Editing a nanobody against a hydrogenase maturation protease

The target is a hydrogenase maturation protease from Anaerolineae.

Target sequence: MRGIAVSRVLVIGYGNPSRRDDGVGHYVVKALRRRSGEVVDVLSFHQLVPELAERVADYDLVIFVDAHTNAYGEGLEIRPLRPDQGPSALSHHVRPEMVLAMAKALYGGEPRAFVFSIRGYDFGFGTELSEGTRKHADMAIERILEMVRNRGHGQGDRLSM

Starting nanobody, numbered sequentially like the target: QVQLQESGGGLVQAGGSLRLSCAASGSIPNPLAVGWYRQAPGKLRELVAAIVLEIYKYYADSVKGRFTISRDNAKNTVYLQMNSLKAEDTAVYYCNAKRLENGKFQEYWGQGTQVTVSS

Co-folded model of the target and the binder:
């Protein structure tokens, strides 16, 4: 049912959905699943896993969505990502840059990639986002939909902070 | 520059085993991936097995359960133990290493070693 698309887009939300604002990536993915039809593929995880590298390698644009806790940071921080293995491969957690590095090394994939880090305020036990985080997440959703529309129409990258 | 040299190829009967070795002429510090590719006549080169980020082991579906990759850091050597060999495993096997440095991929290839599995 997918139409002829110029770009394949994947959005990956990750974090702990039982820890309120740490679940913001899941909230964004859920909203995109409803609003983007089949234009954007979406995945949700508690933590990133190495097996994502194969999936990621098949896309032209990959957007990772998580929470951040920097009190002096913006409510929505958007950063381009490059493959990176980090200082040690013995870490117990997989970062977006490592997924990109594995995608390149194993499968030859070179998607453009960004992380959308959304400021969290409340990380207590629970499933509901704080009002502040929800507002930032809604901005992230609109920004992702704009990016997808522009890539699908060849409008170039309109990412600006 | 680091050079990679494969050894251990040859002719073997189906069901047999071979162990390939890949020796590096120097150290590749903190490699992103080290492993083995193969290319049969008329086919594209394909990834067979790799050690990625020092601890994750990848195997192509066609070799899972039969091939084992390992690494000896003290000897700068990567091994591919190939058991239960099939005619379909006949190919030139290439050692490969990849490193990220300052955002750039550096890639090293050996010259290849022939593996021929007779039926």
């Amino acid at each position: 049912m997918r139409g002829i698309a110029v770009s394949r887009v994947l959005v990956i939300g990750y974090g702990n959905p039982s820890r309120r604002d740490d679940g913001v990536g899941h909230y964004v993915v859920k909203a995109l699943r409803r609003r983007s039809g089949e234009v954007v593929d979406v995945l949700s995880f508690h933590q990133l896993v190495p097996e994502l590298a194969e999936r990621v390698a098949d896309y032209d644009l990959v957007i990772f969505v998580d929470a951040h806790t920097n009190a002096y940071g913006e409510g929505l921080e958007i950063r381009p990502l490059r493959p990176d293995q980090g200082p040690s491969a013995l870490s117990h957690h997989v970062r977006p840059e490592m997924v990109l590095a594995m995608a390149k090394a194993l499968y030859g994939g070179e998607p453009r990639a960004f992380v959308f880090s959304i400021r969290g305020y409340d990380f207590g036990f629970g499933t509901e986002l704080s009002e502040g985080t929800r507002k930032h997440a809604d901005m992230a959703i609109e920004r992702i939909l704009e990016m997808v529309r522009n890539r699908g129409h060849g409008q170039g990258d309109r990412l600006s902070m | 520059q680091v050079q990679l040299q494969e050894s251990g190829g040859g002719l073997v009967q189906a069901g047999g085993s071979l162990r390939l070795s890949c020796a590096a002429s120097g150290s590749i510090p903190n490699p992103l991936a080290v492993g083995w590719y193969r290319q049969a006549p008329g086919k594209l080169r394909e990834l067979v097995a790799a050690i990625v980020l020092e601890i994750y082991k990848y195997y192509a579906d066609s070799v899972k359960g039969r091939f084992t990759i390992s690494r000896d850091n003290a000897k700068n050597t990567v091994y591919l133990q190939m058991n239960s060999l099939k005619a379909e495993d006949t190919a030139v096997y290439y050692c490969n290493a990849k490193r990220l440095e300052n955002g750039k991929f550096q890639e090293y290839w050996g010259q290849g070693t022939q593996v021929t599995v007779s039926s």

Nothing here has been measured: every structure and every effect on binding is a model's prediction.

The edit L32Q is predicted to make the nanobody bind the target far worse. In the starting design, L32 of CDR1 rests against target Q85, in a loop, and against the helical residues A101 and A105. With glutamine there, the complex cannot be modelled reliably. Alanines offer a polar amide no side-chain partner, so the likely problem is the loss of a nonpolar fit. The starting sequence remains the working design.

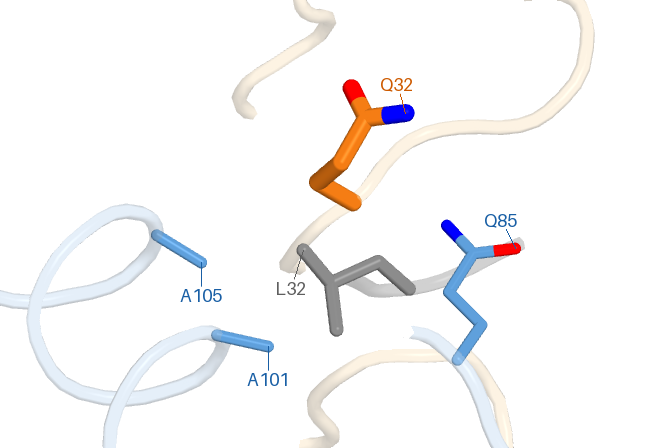
L32Q beside target Q85, A101 and A105, with the old side chain in gray, the new one in orange and target residues in blue. These views use one predicted model apiece and draw its polar contacts as dashes; some don't hold up in repeat predictions, and the text doesn't count them.

With L32Y present, the nanobody's hold on the target is expected to loosen greatly. Again no dependable binding arrangement emerges, so there are no new contacts to compare with leucine's. Tyrosine brings both a large ring and a hydroxyl to the two target alanines, and this variant cannot tell us which is at fault. L32 stays.

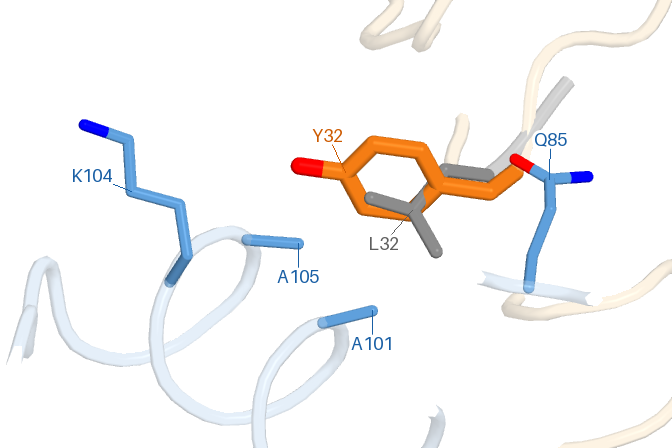
L32Y laid onto the earlier design's pose, with target Q85, A101, K104 and A105.

Judged against the working design, L32F/Y58W confers greatly improved predicted binding. F32 keeps leucine's contacts with target Q85, A101 and A105 and also reaches M102, whose flexible, nonpolar side chain is a good partner for an aromatic ring. In CDR2, Y58 lay against target Y107, while W58 covers both L106 and Y107 and forms a hydrogen bond to Y107. Meanwhile, binder L53 leaves target M102 and binder E54 leaves target A89.

Both edits add contacts, so neither can claim the gain alone. Still, a ring evidently fits at position 32, which casts suspicion on the hydroxyl in L32Y. This variant becomes the working design.

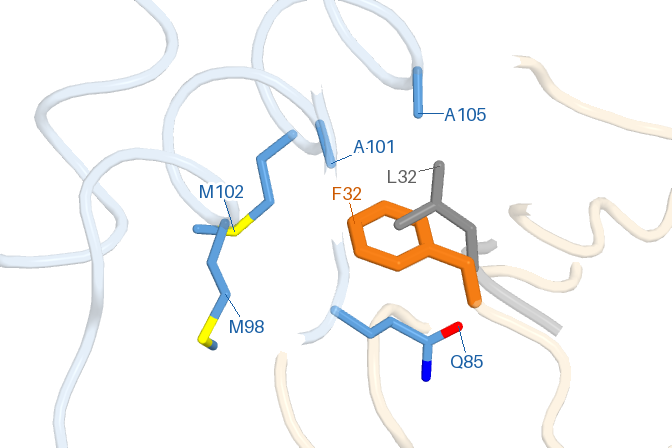
L32F with target Q85, M98, A101, M102 and A105.

The F32K/L100S variant is predicted to bind worse than the working design, and it sits on the target differently. K32 meets target A105 and L106 in place of the patch that phenylalanine covered. In CDR3, L100 lay along the target loop at P83, D84 and Q85, whereas S100 ends up beside L106. Putting a charge on a mostly nonpolar patch and shrinking the leucine could each unsettle the original arrangement. Neither edit is kept.

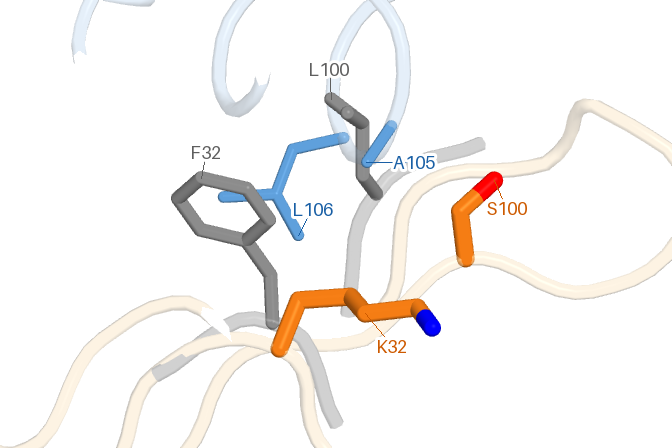
F32K/L100S, with the old binder laid onto the new pose beside target A105 and L106.

In comparison to the working design, the nanobody carrying L53P/K104E shows a gain in predicted affinity. L53 in CDR2 had been leaning on target Q85, and P53 makes no lasting contact. Binder K104 in CDR3 had no stable partner, and E104 only grazes the target's own K104. Most of the change lies elsewhere: binder F32 gains target M98, binder I55 gains P50 and binder Y56 gains E51, while binder V52 loses M102 and L106.

Proline restricts the backbone and may set CDR2 in a shape that suits its neighbors. Glutamate replaces a like charge with an opposite one near the target lysine, which could help even without close contact. Both explanations are inferences, and the edits are not tested separately. They enter the working design together.

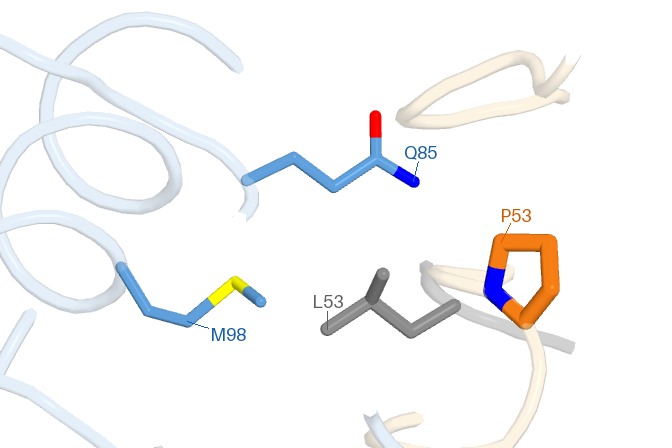
L53P with target Q85 and M98.

In simulations of the complex, the W58Y variant is predicted to bind more favorably than the working design. The restored tyrosine still lies against target L106 and Y107, though tryptophan's hydrogen bond to Y107 is gone, and binder V52 regains L106. The smaller ring may let CDR2 settle more comfortably on the helix. Losing a hydrogen bond need not make a design worse.

This result also suggests that L32F drove the earlier gain from L32F/Y58W, although the surrounding sequence has changed since then. Y58 is carried forward alongside F32, P53 and E104.

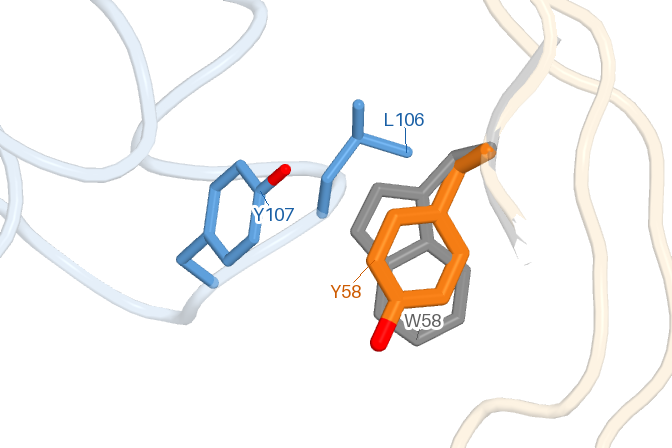
W58Y with target L106 and Y107.

The edits F32G/L100K are predicted to make the nanobody bind far worse. No trustworthy model of the complex results. Glycine removes the whole ring that covered target Q85, M98, A101, M102 and A105, while lysine puts a flexible, charged chain where leucine lay along target P83, D84 and Q85. Lysine might in principle pair with D84, but nothing here shows that it does. The missing ring is a plausible cause, though both edits may contribute, and both are dropped.

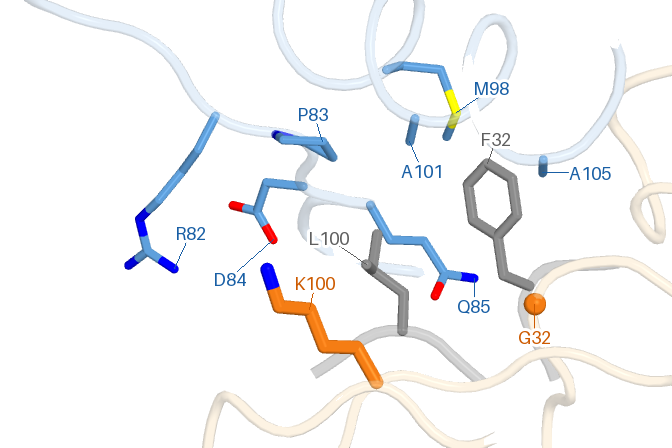
F32G/L100K laid onto the earlier design's pose, with target R82, P83, D84, Q85, M98, A101 and A105.

When E54L/Y58I is present, the modelled hold on the target loosens sharply. Binder E54 only brushed target H92, whereas L54 presses against M98. I58 gives up tyrosine's contacts with target L106 and Y107 and meets P50 instead. The neighbors rearrange as well: binder L47 gains target Y107, V52 gains M102 and Y56 gains V94, but F32 loses M98, I55 loses P50 and Y56 loses E51.

The edited residues thus take over target partners that F32 and I55 had held. New hydrophobic contacts may be worth little when they displace existing ones, and isoleucine cannot reproduce the flat face of a ring. The blame cannot be divided between the edits, and the working design is unchanged.

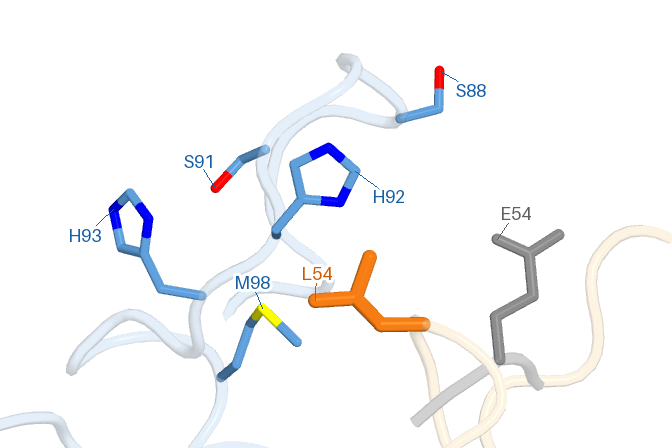
E54L with target S88, S91, H92, H93 and M98.

Set against the working design, P31H confers greatly diminished predicted binding. Proline and histidine at this CDR1 position both make only glancing contact with target Q85, and the one loss elsewhere is between binder F105 and target A101. These contacts do not explain so large a drop. P31 is retained.

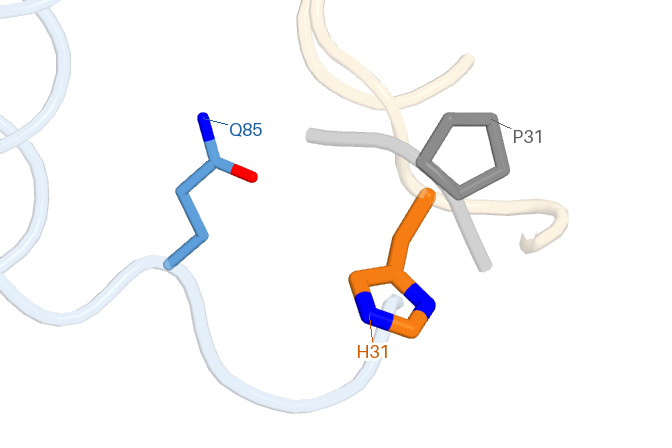
P31H with target Q85.

The F32Y variant has been compared with the working design, and its computed binding is far worse. Y32 keeps target Q85, A101 and A105 and forms a hydrogen bond to the backbone of M102, but it no longer nestles against M98 and M102. Binder Y56 also loses M102, while I55 gains it, and the backbone of binder G103 forms a hydrogen bond to target K104.

The only chemical difference is a hydroxyl. It probably costs too much to bury, or pushes the ring away from the methionines, and the new hydrogen bonds do not appear to compensate. This agrees with L32Y, and F32 stays.

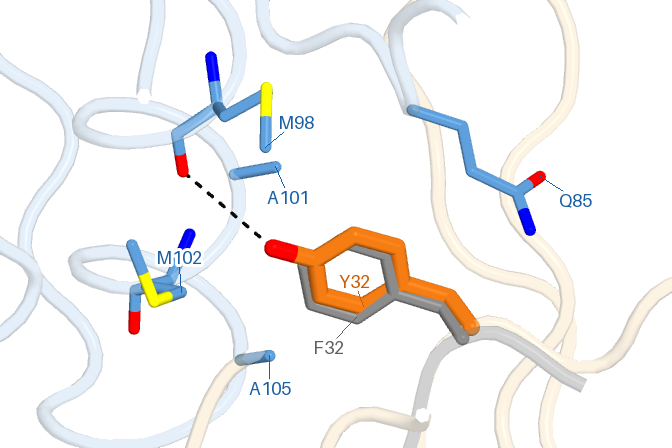
F32Y with target Q85, M98, A101, M102 and A105.

Compared with the working design, the nanobody carrying N30S shows essentially no change in predicted affinity. N30 in CDR1 formed hydrogen bonds to target Q85 in the starting design, but by now it only skims that residue, as does serine. Exchanging small polar side chains at such a loose contact seems to matter little. The edit is not adopted.

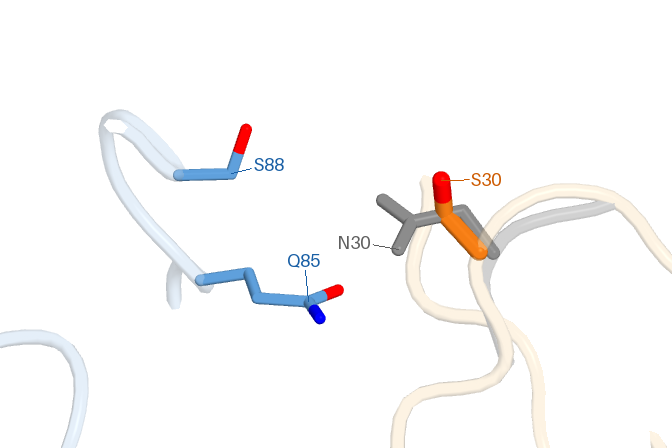
N30S with target Q85 and S88.

In simulations, the P31Y variant is computed to bind about as favorably as the working design. Like proline, tyrosine hardly reaches target Q85, and binder I55 picks up target M102 with no evident benefit. Since this large ring is tolerated, neither bulk nor the loss of proline is enough to account for the P31H result, which remains unexplained. The working design keeps P31.

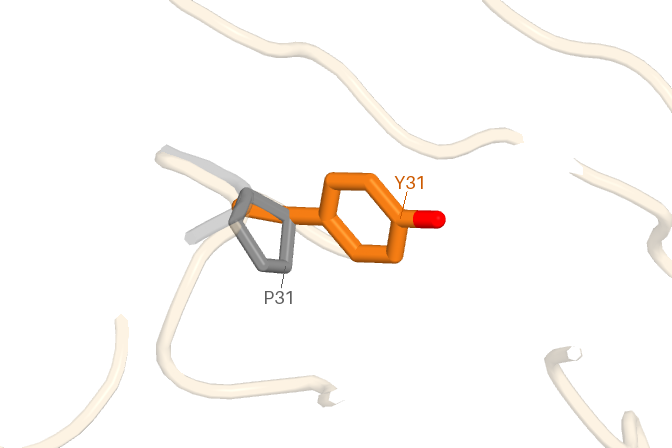
P31Y, with no target residue close enough to be drawn.

The edits N30S/E54D make little or no difference to predicted binding. S30 again stays at the fringe of target Q85. D54 keeps glutamate's charge on a shorter side chain and loses the faint contact with target H92. That contact therefore seems dispensable, and both positions appear to accept conservative polar changes. Neither edit is carried forward.

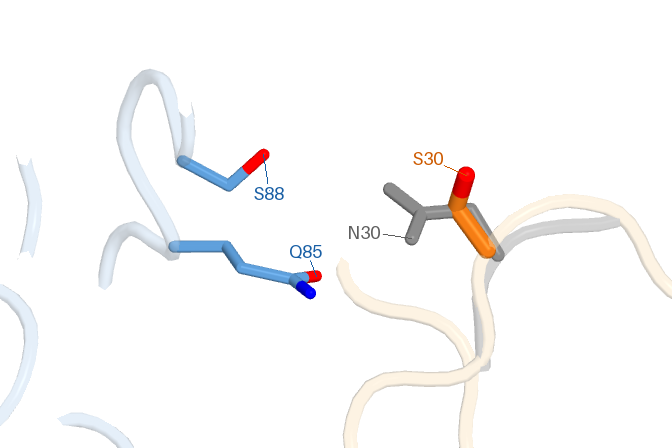
N30S with target Q85 and S88.

With F32Y/L100W in place, the nanobody's hold on the target is expected to weaken drastically. The complex has no reliable predicted arrangement. F32Y alone already does great harm in this design, so the result says little about tryptophan, beyond its failure to rescue the variant. It may be too bulky for leucine's place along target P83, D84 and Q85, but that is untested by itself. Both edits are discarded.

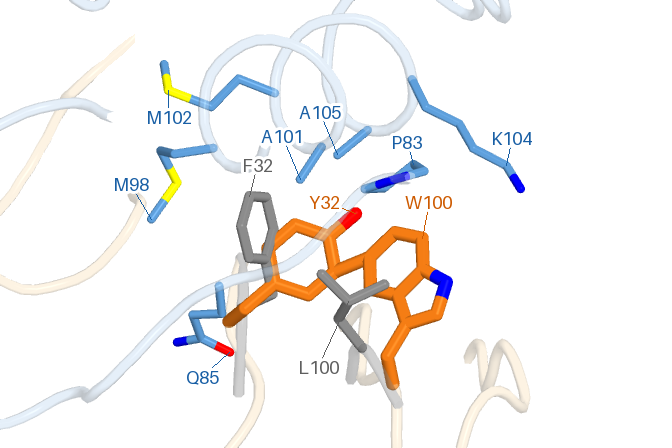
F32Y/L100W laid onto the earlier design's pose, with target P83, Q85, M98, A101, M102, K104 and A105.

Judged against the working design, F32G/Y58N confers much poorer predicted binding, and the model cannot place the nanobody with any certainty. The variant removes both the ring over the target's alanines and methionines and the ring against target L106 and Y107. Glycine and asparagine supply little nonpolar surface in return, which is the likely reason, though their separate effects are unknown. The working design stands.

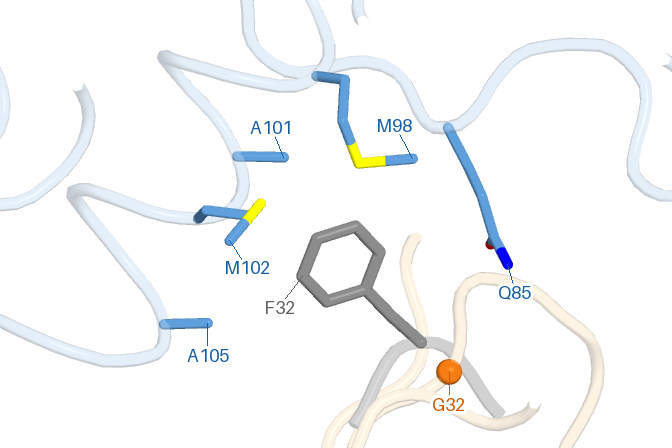
F32G laid onto the earlier design's pose, with target Q85, M98, A101, M102 and A105.

The best design overall carries L32F/L53P/K104E, with position 58 back at its original tyrosine. It is predicted to bind far better than the starting nanobody, and its interface is modelled with confidence.

Final sequence: QVQLQESGGGLVQAGGSLRLSCAASGSIPNPFAVGWYRQAPGKLRELVAAIVPEIYKYYADSVKGRFTISRDNAKNTVYLQMNSLKAEDTAVYYCNAKRLENGEFQEYWGQGTQVTVSS

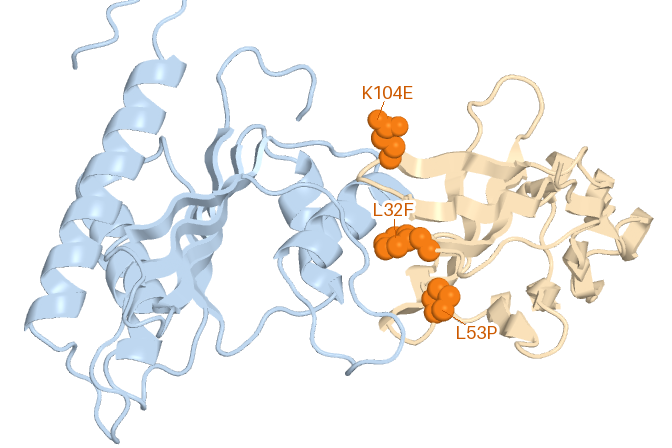
The whole final complex, with the target in pale blue, the binder in pale orange and the side chains that differ from the start as orange spheres.

The predictions favor a binder that covers the target's largely nonpolar helical surface from M98 to Y107. Binder position 32 has the clearest preference: phenylalanine, lying against target Q85, M98, A101, M102 and A105. Leucine is workable, but every variant with glutamine, tyrosine, lysine or glycine there fares worse. Position 58 favors an aromatic ring against target L106 and Y107, with tyrosine preferred to tryptophan. Leucine is the safest choice at position 100, along target P83, D84 and Q85, although its replacements were only tried together with edits at 32.

Around these, binder L47 and V52 meet target L106, I55 meets P50, and Y56 spans P50, E51, M102 and L106. In CDR3, K98 lies against target A105, and F105 against A101, K104 and A105. These positions were never edited, so their ideal side chains are unknown. Binder P53 and E104 are favored as a pair despite making almost no direct contact, while positions 30 and 54 tolerate conservative polar changes.

The predictions argue against histidine at 31, against the E54L/Y58I combination and, above all, against polar groups or an empty space at 32. On this target, they favor a close nonpolar fit over an extra hydrogen bond that disturbs it.